Side-chain replacements in a minibinder for a restriction endonuclease subunit

The surface that the binder covers is a patch of strands, loops and helical residues, where exposed hydrophobic side chains lie among lysine and arginines. It belongs to restriction endonuclease subunit R from a Chitinophagaceae bacterium.

Target sequence: MSLVLLNQYLRGMIALQFPESKPSIRRQAGKEQVFCVARNRWVALTPEEWVRQNLLLMMHENFGYPLSLASVEKQVRVGELTRRFDILWYDRQGRPFLVMECKEPDVALTEDVLQQVLRYNIPLRAPFVFISNGKACMGFELIQDQFREIGEFPPMPLH

Starting binder, 91 residues: METPRERAEQRVNYFVNFVAHKLDDPGGITEEELLEAYRGARAASASSDDEEAIVAAVFRRALRELEEMIEEVPDEGKRRRLLSLLRELRR

Predicted complex (target, then binder):
Amino acid sequence: MSLVLLNQYLRGMIALQFPESKPSIRRQAGKEQVFCVARNRWVALTPEEWVRQNLLLMMHENFGYPLSLASVEKQVRVGELTRRFDILWYDRQGRPFLVMECKEPDVALTEDVLQQVLRYNIPLRAPFVFISNGKACMGFELIQDQFREIGEFPPMPLH
Amino acid sequence: METPRERAEQRVNYFVNFVAHKLDDPGGITEEELLEAYRGARAASASSDDEEAIVAAVFRRALRELEEMIEEVPDEGKRRRLLSLLRELRR
Repeated sequence: MSLVLLNQYLRGMIALQFPESKPSIRRQAGKEQVFCVARNRWVALTPEEWVRQNLLLMMHENFGYPLSLASVEKQVRVGELTRRFDILWYDRQGRPFLVMECKEPDVALTEDVLQQVLRYNIPLRAPFVFISNGKACMGFELIQDQFREIGEFPPMPLH
Repeated sequence: METPRERAEQRVNYFVNFVAHKLDDPGGITEEELLEAYRGARAASASSDDEEAIVAAVFRRALRELEEMIEEVPDEGKRRRLLSLLRELRR
């Protein structure tokens, strides 16, 4: 493996800085649930859902992303089809701004996984796509129909 | 390279997706949010005089679709204000 290839891999990681706040958990009828702050309801607690809820809190508390603009696991229109995205943040004009694809911690972010996620997201034309399993995070910006890797979360436009 | 119709339809999809999302949100959608999203989608679809009829038809269809969604809003006062806004935008 060349030094150039290794450096590209190492520079692809974004440091996850989760806030001290944690998602709310409850047990009801013998089942563990976690509160989704974007959907405003209790859902089944799974490893992937835990990752999703921690990412929602991080983006909101540390990067100022409004929860009312976060669409979680909803089908939306993309061209003549409908597609479902894990987390889709709209900007304040209602345009797709950032998609966060969530994986459970045991799923490695391999090249095949990244390419599949990026290809799935091209038709929506959100300018940003991030992929995370709660341990690693990679981010991409869409420029002229191609995703380019970026090293930080973008600021949410205020106006 | 997209046509005027394709551009308008994409912007309408974004607009309709956003309104549907906000209607599911516990806070709902305000008249200001609906208007701002509409104006943004319209501006992004701006076209020459020859293309305006195509763009206007695409948006009128979207507004009729949104009326159907908004008929399901339980608060009568909010429902009336949103529908009144949609009728104004269709003119």

The binder lays its first helix across this patch, with further contacts from a loop and its second and third helices. All structures and outcomes here are computed rather than measured, and each change in binding expresses how a structure prediction model rates that mutant's interface. Every mutant is made from the best design so far, initially the starting binder, and compared with it.

1. What happens with leucine in place of Asn13, on the binder's first helix? Predicted binding is weaker. Asparagine rests against target Arg77 and hydrogen-bonds to the backbone of Gly79. Leucine touches Arg77 and Val78 but cannot make that bond, and the added packing apparently does not compensate.

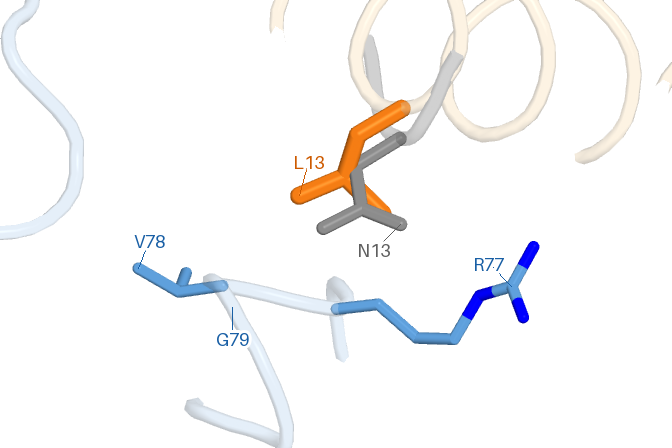
Leucine (orange) in place of binder Asn13 (gray), with target Arg77, Val78 and Gly79 in blue. The close-ups each come from a single predicted structure, whose polar contacts are dashed; only those that persist from model to model count as bonds in the text.

2. How does glutamine fare in place of His21, further along that helix? The mutant is far less likely to bind, by the model. Histidine hydrogen-bonds to the backbone of target Ser68 and lies against Ala70, Ser71 and Tyr90. Glutamine can also donate hydrogen bonds, yet the binder is no longer reliably placed, suggesting that the ring matters.

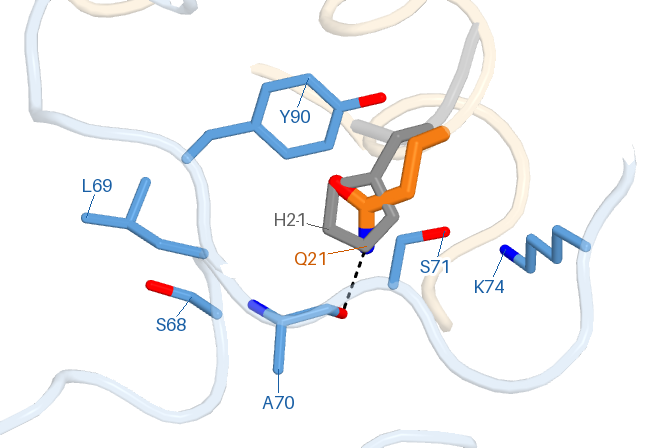
Glutamine in place of binder His21, near target Ser68, Ala70, Ser71 and Tyr90.

3. What does tryptophan do in place of Phe18, also on the first helix? It underperforms in silico. Phenylalanine nestles against target Leu69, Tyr90 and Gly94. The larger ring loses Leu69, which may outweigh a new hydrogen bond between binder Asn13 and target Arg77.

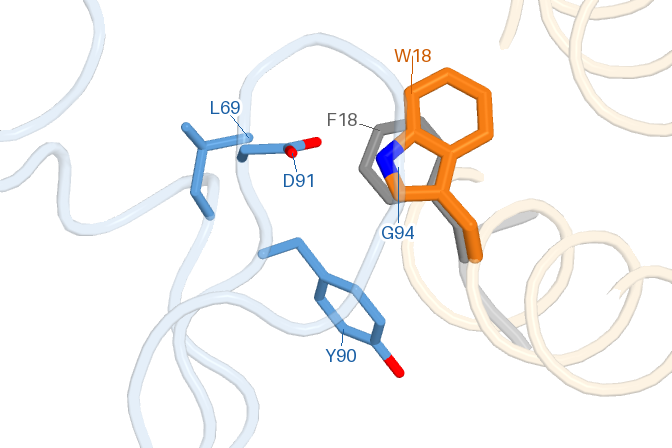
Tryptophan in place of binder Phe18, beside target Leu69, Tyr90 and Gly94.

4. And serine in place of binder His21? Predicted binding is much weaker. The model finds no dependable arrangement of the complex. Serine is polar, but probably too short to reach the backbone of target Ser68 while covering Tyr90.

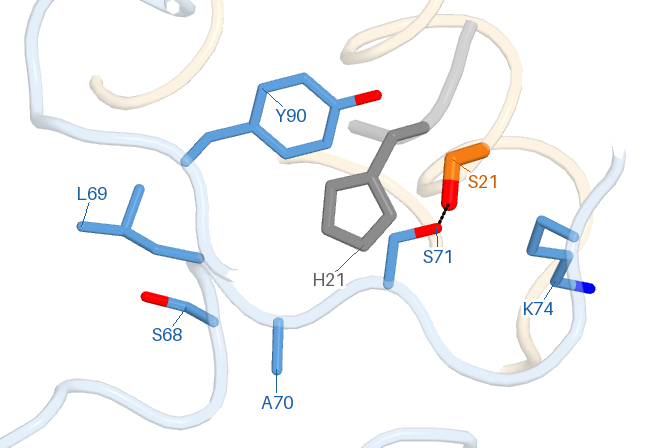
Serine in place of binder His21, with target Ser68, Ser71 and Tyr90.

5. What follows from glutamine in place of Gly40, on the binder's second helix? The replacement is predicted to be strongly deleterious. Glycine's backbone hydrogen-bonds to target Arg95, whereas the mutant's docking is uncertain. A side chain here may obstruct that close approach.

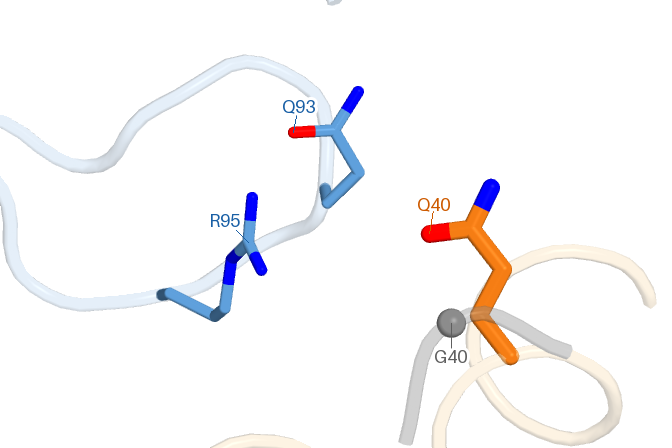
Glutamine in place of binder Gly40, near target Gln93 and Arg95.

6. How about glutamine in place of Glu65, on the binder's third helix? This mutant underperforms badly in silico. Glutamate forms a salt bridge with target Arg77. Glutamine keeps the shape without the charge, and no convincing complex emerges, which points to the importance of the charge.

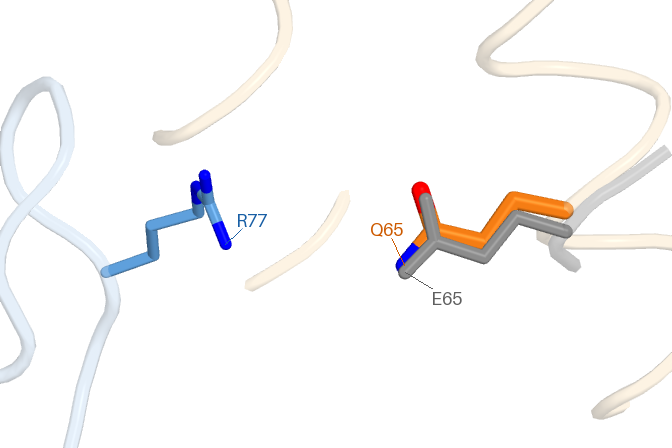
Glutamine in place of binder Glu65, with target Arg77.

7. What does alanine do in place of binder His21? By the model, binding becomes far less likely. A methyl group offers neither the hydrogen bond to target Ser68 nor a flat face for Tyr90, plausibly why the binder's position becomes unclear.

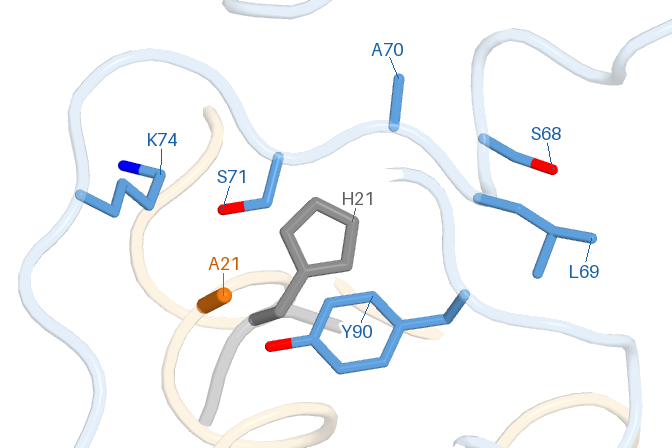
Alanine in place of binder His21, beside target Ser68, Ala70 and Tyr90.

8. What comes of tyrosine in place of binder Phe18? Predicted binding weakens. The ring still meets target Leu69, Tyr90 and Gly94, and binder Arg11 no longer sits near the like charge of target Arg95. These contacts do not explain the decline, though the added hydroxyl may be awkward to accommodate.

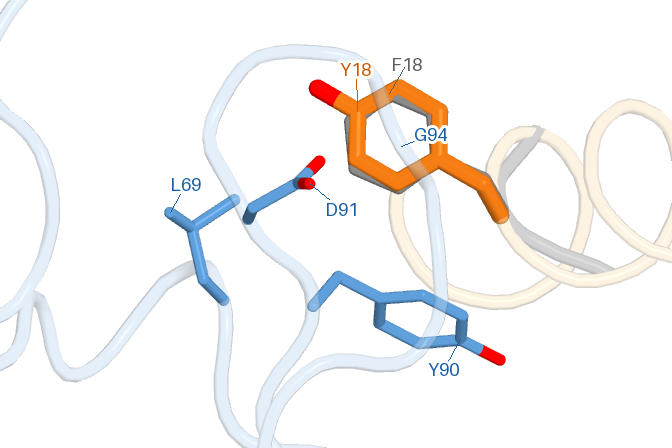
Tyrosine in place of binder Phe18, with target Leu69, Tyr90 and Gly94.

9. How does histidine behave in place of binder Asn13? It is predicted to be highly deleterious. Asparagine's contacts with target Arg77 and Gly79 give way to an unresolved interface. Perhaps the ring is too bulky to approach the backbone as the small amide does.

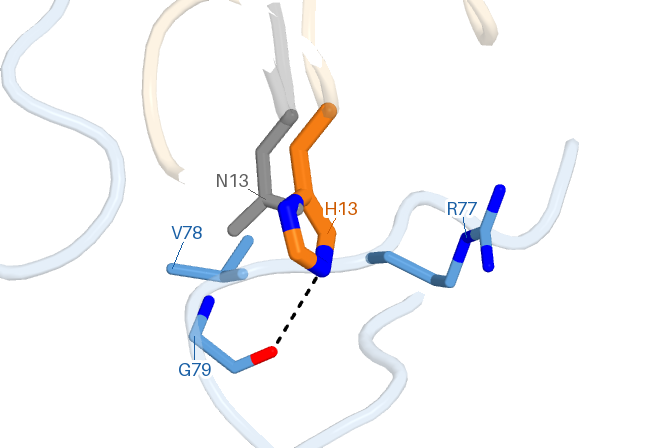
Histidine in place of binder Asn13, near target Arg77, Val78 and Gly79.

10. What about methionine in place of Gln10, earlier in the binder's first helix? The mutant underperforms in silico. Glutamine only grazes target Arg125, and methionine makes no consistent contact. So small a difference leaves the cause unclear, although a polar side chain may suit this edge better.

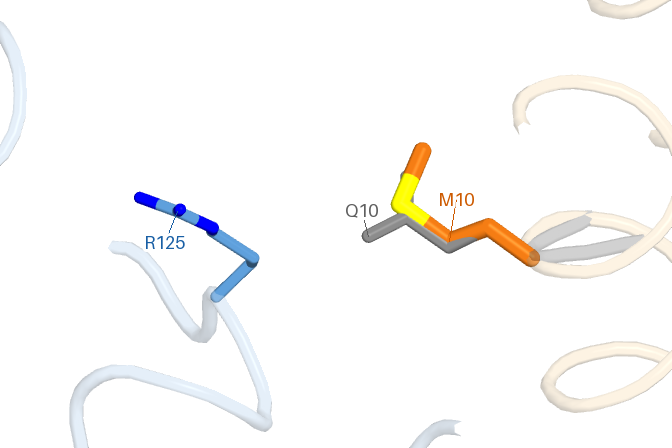
Methionine in place of binder Gln10, with target Arg125.

11. Where does histidine in place of binder Phe18 lead? Predicted binding is far weaker. The model cannot settle on a placement, and a smaller, polar ring is probably a poor match for target Leu69 and Tyr90.

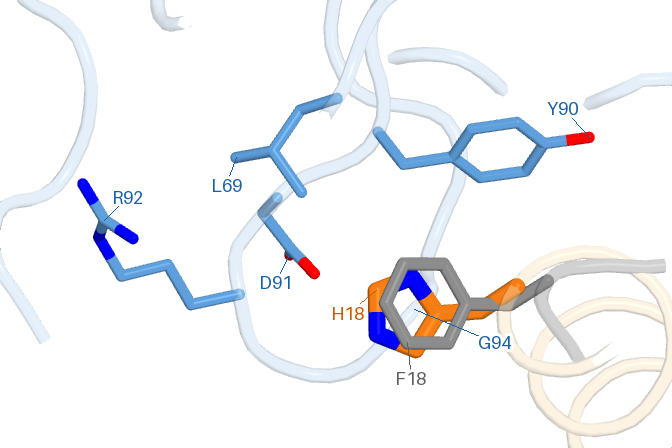
Histidine in place of binder Phe18, beside target Leu69, Tyr90 and Gly94.

12. What happens with lysine in place of Arg61, on the binder's third helix? The mutant outperforms in silico and becomes the best design so far, so Lys61 is carried forward. Neither side chain keeps in contact with the target. Elsewhere, binder Arg11 is no longer close to target Arg95, which might ease repulsion, but the same change accompanies tyrosine at position 18 without a net benefit.

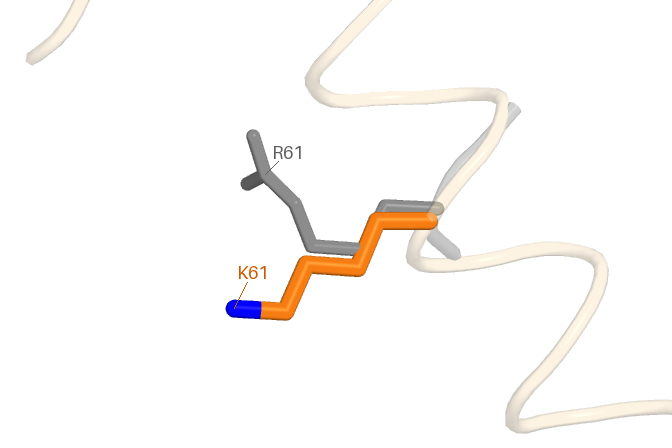
Lysine in place of binder Arg61, with no target residue near enough to be drawn.

13. How does leucine fare in place of binder Phe18? This mutant is much less likely to bind, by the model. No trustworthy docking remains. Leucine is hydrophobic, but seemingly cannot reproduce the ring's broad contact with target Leu69, Tyr90 and Gly94.

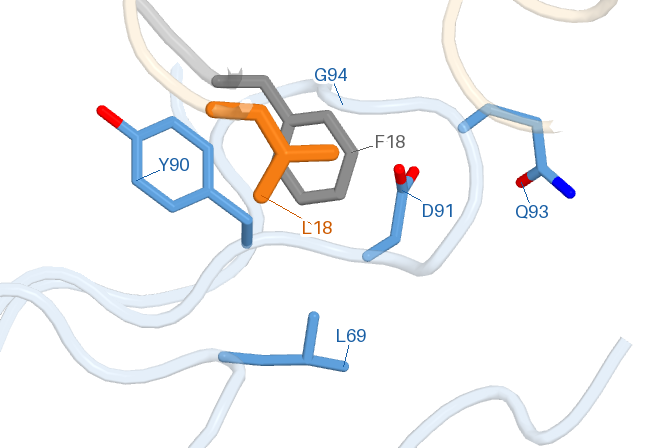
Leucine in place of binder Phe18, near target Leu69, Tyr90 and Gly94.

14. And methionine in place of the same Phe18? The replacement is predicted to be severely deleterious. The complex is again poorly defined, suggesting that a flexible chain is no substitute for a rigid aromatic face against target Leu69 and Tyr90.

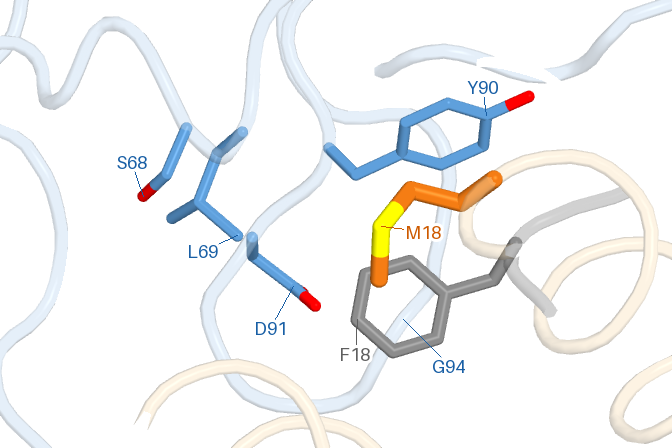
Methionine in place of binder Phe18, with target Leu69, Tyr90 and Gly94.

15. What does tyrosine bring in place of binder Gln10? Predicted binding is much weaker. Where glutamine merely brushes target Arg125, tyrosine leans on it and hydrogen-bonds to the backbone of target Leu124, which binder Tyr14 now also packs against. These gains leave the result unexplained, a reminder that added contacts need not improve a design.

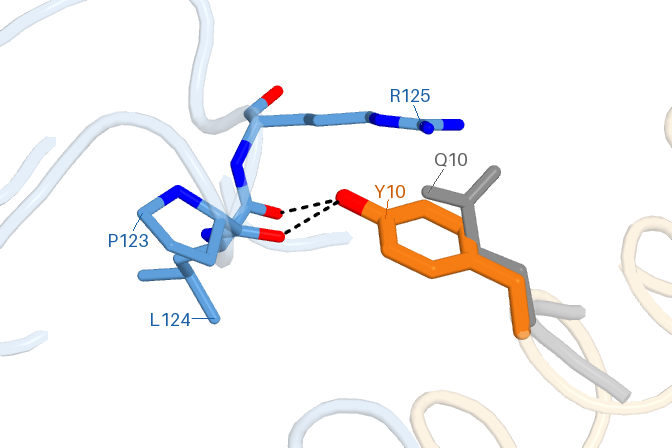
Tyrosine in place of binder Gln10, beside target Pro123, Leu124 and Arg125.

16. What results from aspartate in place of binder Asn13? The replacement is predicted to be about neutral, and asparagine stays. Similar in shape, aspartate preserves the contact with target Arg77 and the bond to Gly79, and adds a salt bridge to Arg77. Binder Arg11 is again close to target Arg95, possibly offsetting that gain.

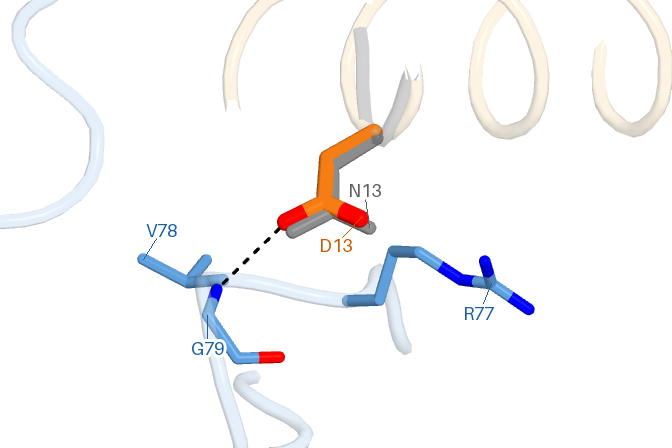
Aspartate in place of binder Asn13, with target Arg77, Val78 and Gly79.

17. How about alanine in place of binder Glu65? It underperforms by a wide margin in silico. Alanine cannot form the salt bridge to target Arg77, and the binder's placement becomes doubtful. As with glutamine, the missing negative charge is the likely cause.

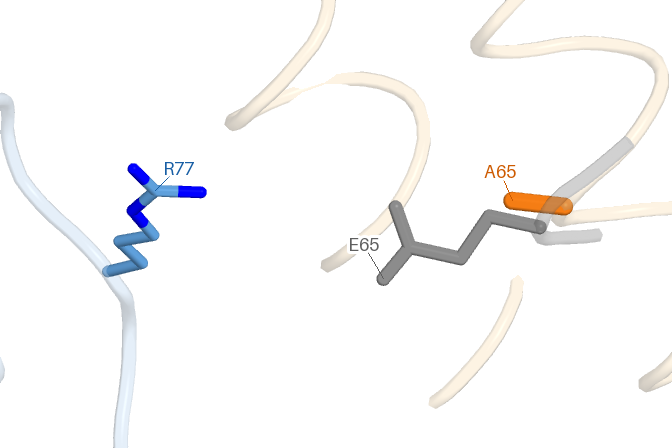
Alanine in place of binder Glu65, near target Arg77.

18. What does aspartate do in place of Tyr14, on the binder's first helix? Predicted binding is stronger, and the replacement is kept. Tyrosine touches target Pro96 and hydrogen-bonds to the backbone of Leu124, while aspartate retains only Pro96. The contacts do not account for the gain. A negative charge may suit the neighborhood of target Arg95 and Arg125, although no salt bridge appears.

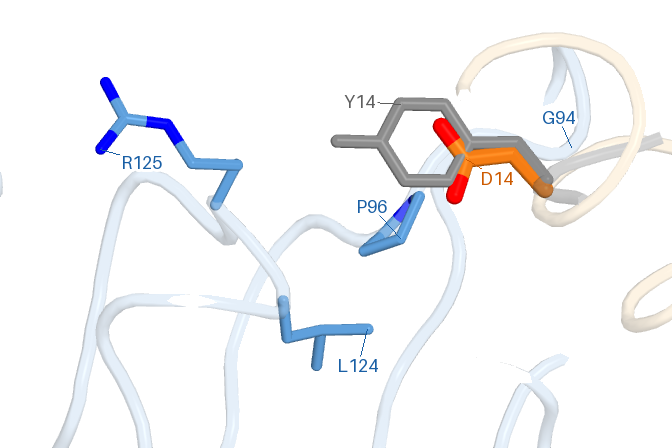
Aspartate in place of binder Tyr14, beside target Pro96, Leu124 and Arg125.

The best design overall carries lysine in place of Arg61 and aspartate in place of Tyr14. Its interface is confidently modelled, and its predicted binding is far stronger than that of the starting binder.

Final sequence: METPRERAEQRVNDFVNFVAHKLDDPGGITEEELLEAYRGARAASASSDDEEAIVAAVFRKALRELEEMIEEVPDEGKRRRLLSLLRELRR

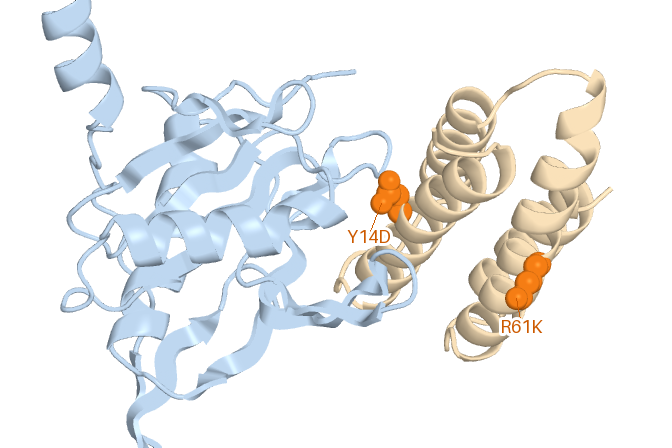
The final complex, with the target pale blue, the binder pale orange, and the binder's Asp14 and Lys61 side chains as orange spheres.

What, then, does this target want from a binder? The predictions favor phenylalanine at binder position 18, against target Leu69, Tyr90 and Gly94, and histidine at 21, combining ring packing with a hydrogen bond to the backbone of target Ser68. Around target Arg77, they favor a negatively charged glutamate at binder position 65, and a short asparagine or aspartate at 13 that also reaches target Gly79. Glycine is preferred at binder position 40, aspartate over tyrosine at 14, and lysine over arginine at 61, the last two for uncertain reasons. Binder Asn17 bonds to the backbone of target Arg77, and binder Asp24 pairs with target Lys74, but neither position is tested.

The predictions argue against larger, more polar or nonaromatic side chains at binder position 18, removing the ring at 21, neutralizing 65, and putting glutamine at 40. They also disfavor leucine or histidine at 13 and methionine or tyrosine at 10, even where new contacts appear.